A binder at this site has two chemical problems to solve: the edge of a β-strand needs hydrogen-bond partners, and the nonpolar surface beside it needs cover from water. The target is a HIT domain-containing protein from Candidatus Marsarchaeota group 2, and the design is a 92-residue minibinder. All structures and binding effects here come from computation, not experiment.

Target: MKNLWAPWRMVYVESWSESPNGCFLCDAAGNPSREKLVLERNPHALAILNLYPYNPGHLLVAPVRHVDDFSLLGEEESVGLYRTLLKWIGQVKSRLKPDGLNVGVNIGVAGGAGLPQHLHIHVVPRWRGDTDFMPIVASTKVMPELLESTYQKLTQDS

Starting binder: DDDDDDDDNLSLFVGMQLNADGSVRKAFYILRYDEDGDGELEVREVPSVEIKDYKNLSDDEFVDLFKKLATEDAKEFLEEYKEELKEEEEEQ

Co-folded model of the target and the binder:
């Protein structure tokens, strides 16, 4: 049996950032690459496939600038962020054809979350029989072969 | 030194569930808080907006709804919930 690593943990994007002093989203925005699963990097926004997805095609859309509050975004940043969000919602719909989507964001700080958060929006495809929104708050499942295939499906025309 | 210590233990996930055709099925909050002060977070799903017969939002309408839920409404929800927690503690 091949080693299919799937560490189950509480599900939030913070769990896939391993750098104690760094922000993975800042690193990916500054040095975008396919190996970091960056789907798009434009002047204001980053779209990136989650390394620890609950469902295939779970991606994040974040401002390039490290802010933890929507009110800190300038007008062009906000427009760029939400246009990028809509684009990748569309790509998930057309390329992965899920039964639905969950779109969401964490606001505020729960206990134990001592690091400043880089604001990011979750786009989570949903298929019939999947748990509802609990994957976003429960545990993360990693399937490396599925990640590579999902990345290709989302980006094959680019 | 500025606000009560209780505020640090509360966060909110703001979510929207979309159907395959892109229409919004529901919007919701998932509240996370440390109820007992022991470092373990409680998780509770709370409906934020009841959306019935929801059909075709334009892209702009979807973004406006998401922004409202994730900024103005989320902030108000957190403030109201903090007040409810304090009132429950005082009623002991």
């Amino acid at each position: 049996m091949k080693n299919l690593w799937a560490p189950w943990r509480m599900v939030y994007v913070e769990s896939w950032s391993e750098s104690p002093n760094g922000c993975f989203l800042c690193d990916a925005a500054g040095n975008p690459s396919r190996e970091k699963l960056v789907l798009e990097r434009n002047p204001h926004a980053l779209a990136i496939l989650n390394l620890y997805p609950y469902n295939p095609g779970h991606l994040l859309v974040a401002p390039v600038r490290h802010v933890d509050d929507f009110s800190l975004l300038g007008e062009e940043e906000s427009v760029g962020l939400y246009r990028t969000l809509l684009k990748w919602i569309g790509q998930v719909k057309s390329r992965l054809k899920p039964d639905g989507l969950n779109v969401g964001v964490n606001i505020g700080v729960a206990g134990g979350a001592g690091l400043p958060q880089h604001l990011h929006i979750h786009v989570v495809p949903r298929w019939r029989g999947d748990t509802d929104f609990m994957p976003i708050v429960a545990s993360t499942k990693v399937m490396p072969e599925l990640l590579e295939s999902t990345y290709q499906k989302l980006t094959q025309d680019s | 030194d500025d606000d009560d210590d209780d505020d640090d233990n509360l966060s909110l996930f703001v979510g929207m569930q979309l159907n395959a055709d892109g229409s919004v099925r529901k919007a919701f909050y998932i509240l996370r808080y440390d109820e007992d002060g022991d470092g373990e977070l409680e998780v509770r799903e709370v409906p934020s907006v009841e959306i019935k017969d929801y059909k075709n939002l334009s892209d702009d309408e979807f973004v406006d709804l998401f922004k409202k839920l994730a900024t103005e409404d989320a902030k108000e929800f957190l403030e109201e919930y903090k007040e409810e927690l304090k009132e429950e503690e005082e009623e002991q």

The binder's first strand pairs with the target between L101 and V109, while its second helix lies against target F70, Y82, L86 and I89. Each trial is compared with the parent, the best design so far.

## Trial 1: F13L and V14P

This pair is predicted to destabilize the complex severely, leaving no reliable pose. In the parent, binder F13 rests on target G104, V105 and N106, and binder V14 forms a backbone hydrogen bond with target V105. Proline lacks an amide hydrogen and probably disrupts the pairing, though the smaller leucine may contribute.

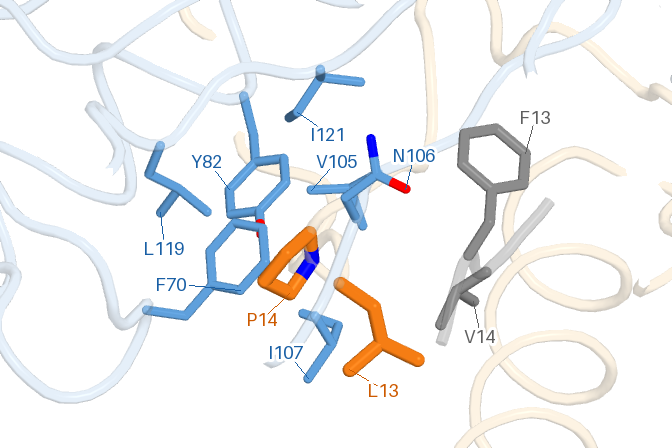
F13L and V14P overlaid on the parent's pose near target V105, N106 and I107, with old side chains gray, new ones orange and target residues blue. Dashes in these pictures mark polar contacts in a single prediction; some don't hold up in repeat predictions, and the text doesn't count them.

## Trial 2: V14I and K26R

Predicted affinity decreases. Binder I14 keeps the backbone bond to target V105 and adds packing on I107, while binder R26 preserves the salt bridge to target D132. Binder R25 now lies near target R126, so charge repulsion may outweigh the added packing.

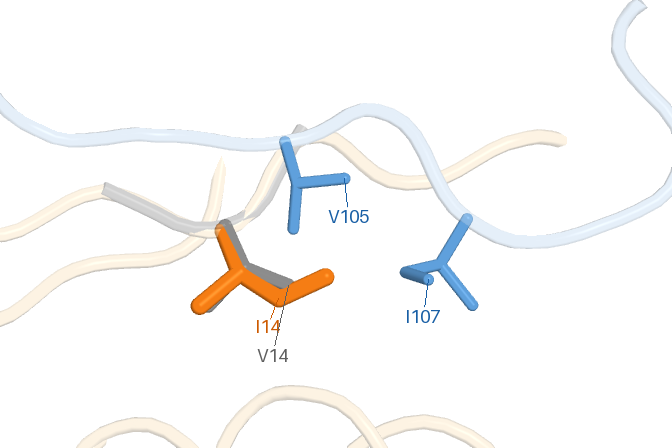
V14I beside target V105 and I107.

## Trial 3: N9R and L18F

Predicted binding is essentially unchanged. Binder F18 retains leucine's backbone bond and packing with target L101 and reaches V103, but its backbone bond to target R126 disappears. Binder R9 gives up only glancing contacts. Position 18 appears to have room for a larger hydrophobic group, without evident benefit.

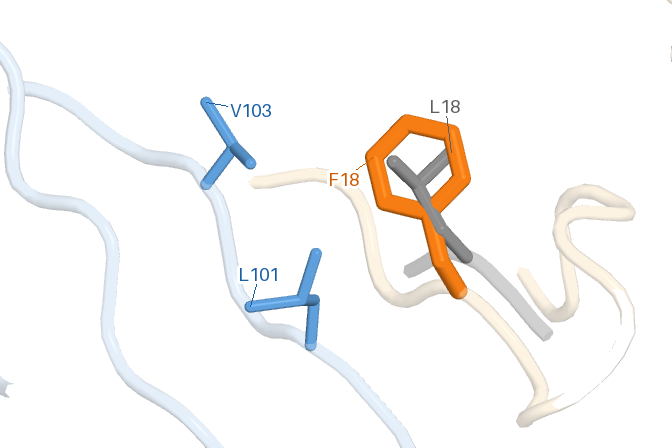
L18F beside target L101 and V103.

## Trial 4: L18T and F28W

The predicted loss is large, and the binder finds no dependable pose. Threonine is shorter and more polar than binder L18 and may leave target L101 poorly covered. Tryptophan could also crowd the spot where binder F28 meets target F133, so either substitution could be responsible.

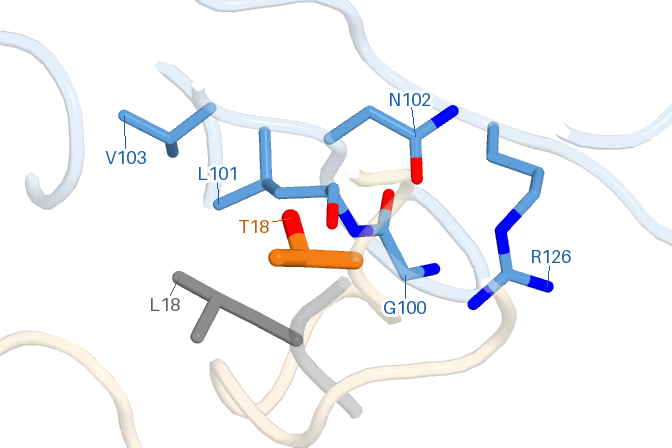
L18T overlaid on the parent's pose near target L101, V103 and R126.

## Trial 5: L12I and Q17E

The modelled interface holds steady. Binder I12 makes the same backbone bond to target I107 as leucine does. At binder position 17, packing on target R126 becomes a salt bridge, whose attraction may be offset by the cost of stripping water from both charges.

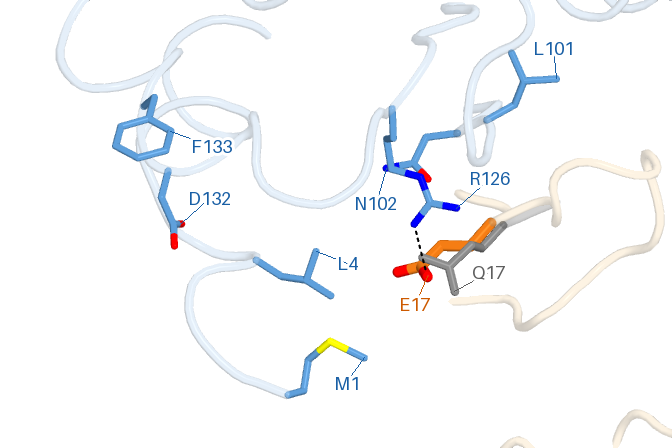
Q17E near target N102, R126 and D132.

## Trial 6: S11M and F62W

Predicted affinity stays about level. Binder M11 trades serine's contacts with target G108 and V109 for N106, keeping A110. Binder W62 still covers target L86 and I89 but loses V103. The larger side chains seem to redistribute packing without improving it.

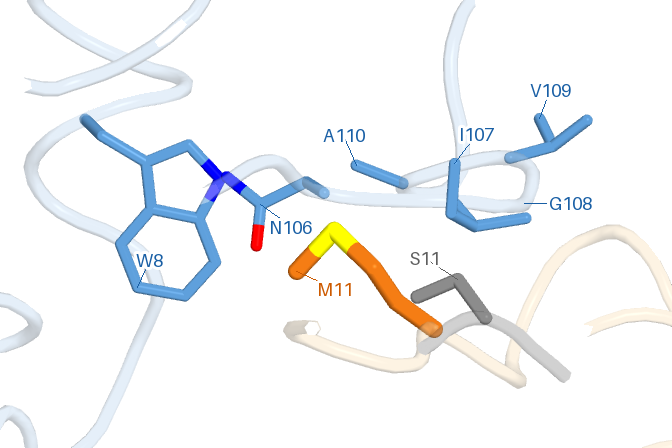
S11M among target N106, G108, V109 and A110.

## Trial 7: L41Y and K67M

This variant is predicted to bind more tightly and becomes the parent. Binder K67 lies on target Y82, whereas M67 packs on target F70, and an uncharged, flexible side chain plausibly suits that aromatic patch better. Binder Y41 makes no lasting contact, where leucine grazes target A110.

The pose also shifts. Binder N19 gains a hydrogen bond to target R126 and binder D59 meets target K93, while binder L18 stops packing on target L101. Binder R25 approaches target R126 again, so that proximity need not prevent a gain. Neither substitution can take sole credit.

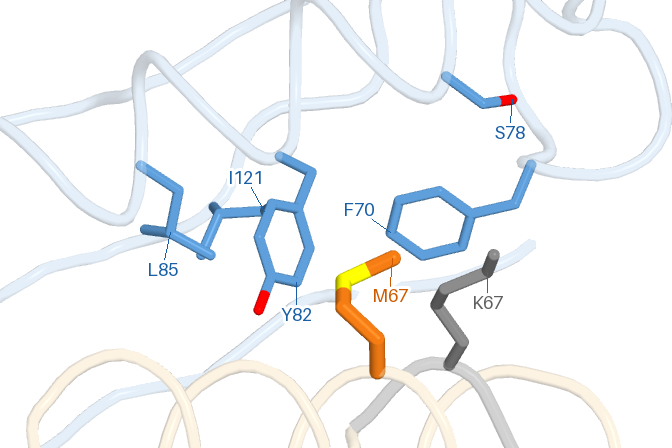
K67M near target F70, Y82 and L85.

## Trial 8: A27I and D60S

The pair is predicted to stabilize the complex, and both substitutions are carried forward. Binder S60, like the aspartate, packs on target L86 and hydrogen-bonds through its backbone to target Y82. Binder position 27 has no persistent contact either way. The contacts do not explain the gain, though removing a charge beside a leucine or favoring the binder's strand with isoleucine could help.

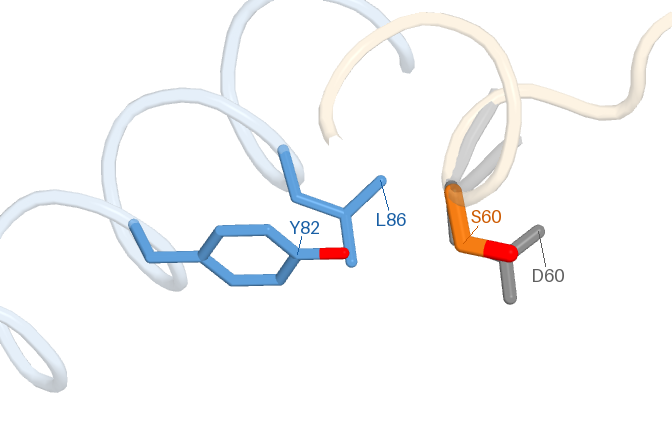
D60S beside target Y82 and L86.

## Trial 9: F28M and R32S

The modelled interface deteriorates. Neither binder F28 nor R32 touches the target consistently in the current parent, and binder S32 even adds a hydrogen bond to target R9. The cause is unclear, but losing the ring at position 28 might loosen the binder's own sheet.

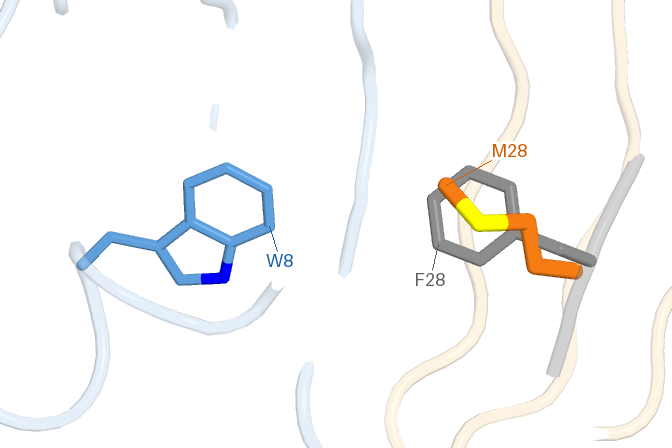
F28M near target W8.

## Trial 10: N19Q and F28M

The result is a predicted loss. Binder N19 hydrogen-bonds to target R126, but the longer Q19 only brushes target D99, and binder M28 again has no stable contact. As the pose shifts, binder F13 leaves target N106, binder Q17 leaves target N102, and binder L18 loses its bond to target R126. New packing elsewhere apparently fails to compensate.

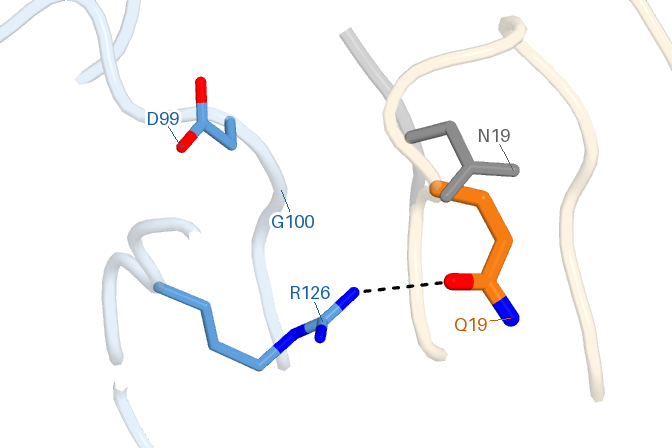
N19Q near target D99, G100 and R126.

## Trial 11: D8E and A70K

Predicted affinity decreases sharply. Binder A70 sits lightly against target F70, V105 and I107, a nonpolar corner that probably cannot accommodate a long, charged lysine. Binder K70 finds no steady partner and the pose moves, breaking the binder N19 bond to target R126 and the binder D59 salt bridge to target K93. Binder E8 remains peripheral, although its share is unresolved.

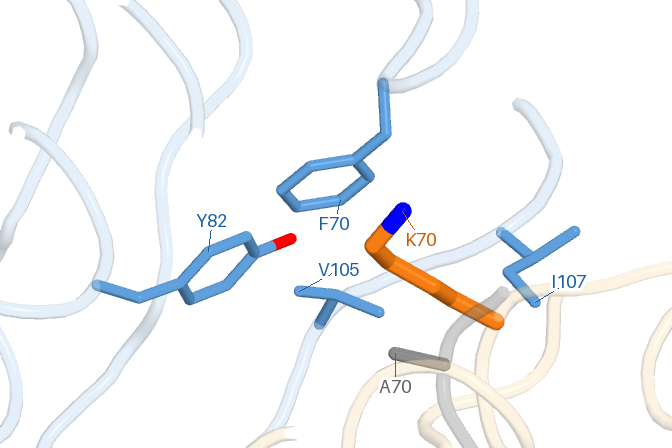
A70K near target F70, V105 and I107.

## Trial 12: L10V and L12I

There is no appreciable predicted change. Binder V10 forms a backbone bond with target V109, which leucine only skims in this parent, and binder I12 keeps the bond to target I107. Both β-branched residues suit a strand, and backbone pairing seems indifferent to such conservative swaps.

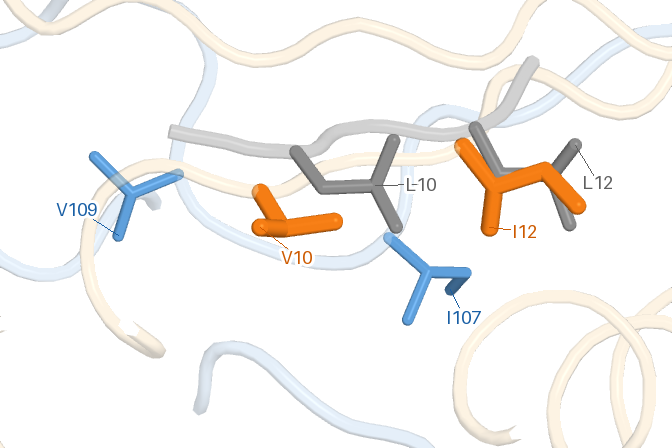
L10V and L12I beside target I107 and V109.

## Trial 13: D8E and N19Q

This combination is predicted to bind more weakly. Binder Q19 keeps the hydrogen bond to target R126 this time, though binder L18 again loses its own. Binder E8, like the aspartate, only grazes target V109. Glutamine's extra length may disturb the local geometry, but the two substitutions cannot be separated.

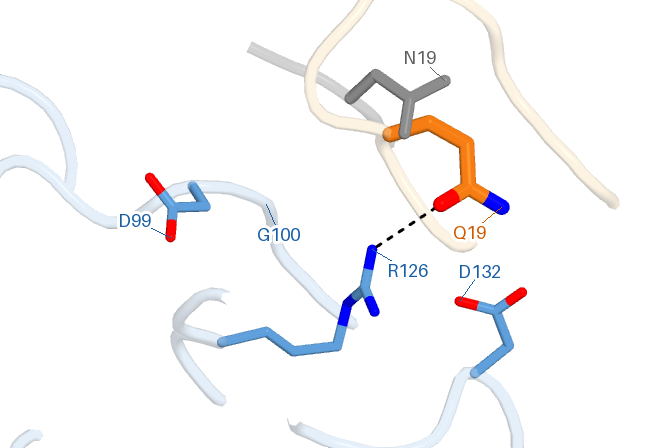
N19Q near target D99, R126 and D132.

## Trial 14: F28Y and V43I

Predicted affinity is much the same. Binder Y28 gains a hydrogen bond to target N102 and packs on F133, while binder I43 gains a faint contact with target N3. Binder L18 and N19 both lose their bonds to target R126, suggesting that those bonds are dispensable or that the tyrosine makes up for them.

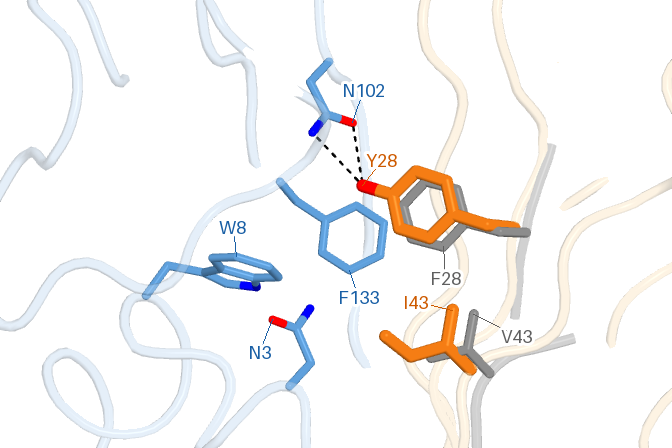
F28Y and V43I with target N3, W8, N102 and F133.

## Trial 15: M16Q and F28M

A large loss is predicted, with no trustworthy pose. Binder M16 pairs through its backbone with target V103, in hydrophobic surroundings where a glutamine amide would probably be costly to bury. The earlier F28M variants keep a pose, which casts suspicion on M16Q without isolating it.

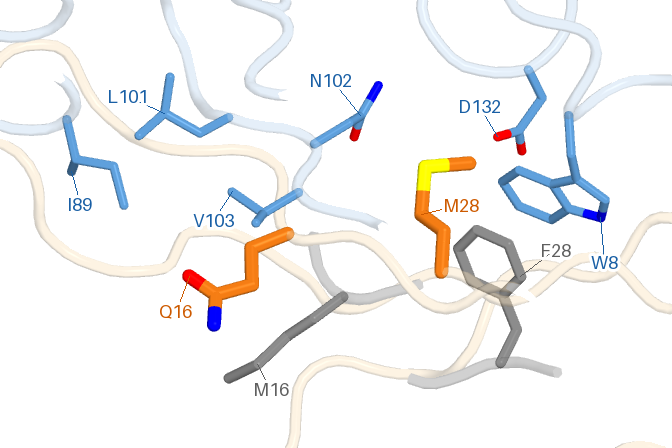
M16Q and F28M overlaid on the parent's pose near target W8, I89, L101 and V103.

## Trial 16: D8E and R32M

The substitutions are predicted to destabilize the complex. Binder position 8 still only skims the target around V109, and neither arginine nor methionine at binder position 32 holds a contact. The contacts offer no explanation, though every variant carrying D8E or replacing R32 fares worse than its parent.

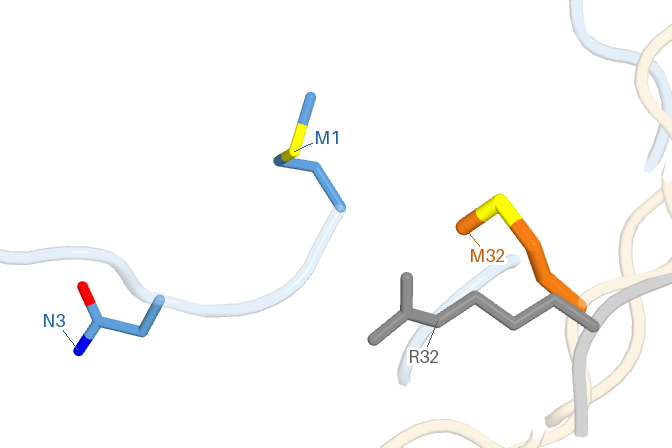
R32M near target M1 and N3.

## The resulting design

The best design comes from trial 8 and carries A27I, L41Y, D60S and K67M. It is predicted to bind far more tightly than the starting binder, with a confidently modelled interface.

Final binder: DDDDDDDDNLSLFVGMQLNADGSVRKIFYILRYDEDGDGEYEVREVPSVEIKDYKNLSDSEFVDLFMKLATEDAKEFLEEYKEELKEEEEEQ

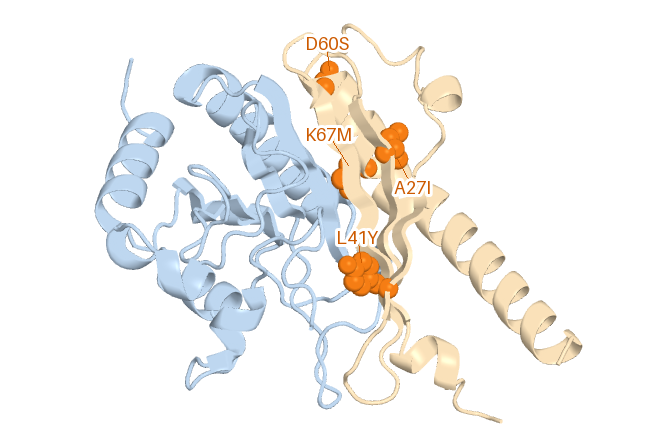
The final complex, with the target pale blue, the binder pale orange and the substituted side chains as orange spheres.

## What this target wants

The predictions favor an unbroken strand in which binder positions 12, 14, 16 and 18 pair with target I107, V105, V103 and L101. Hydrophobic side chains suit these positions: leucine or isoleucine at 12, valine at 14, methionine at 16, and leucine or phenylalanine at 18. Binder F13 adds cover over target G104 to N106.

On the binder's helix, the favored arrangement has aromatics at 62 and 66 and valine at 63 over the nonpolar surface, serine at 60, methionine at 67 against target F70, and a small residue at 70. At the polar rim, binder K26 pairs with target D132, binder D59 with target K93, and binder N19 with target R126. An aromatic at binder position 28, either phenylalanine or tyrosine, is worth keeping.

The largest predicted losses argue against proline in the pairing strand, polar residues at binder 16 or 18, and lysine at binder 70. D8E, N19Q, F28M and replacement of R32 also accompany predicted losses. Every substitution is tested with a partner, so these individual preferences remain inferences.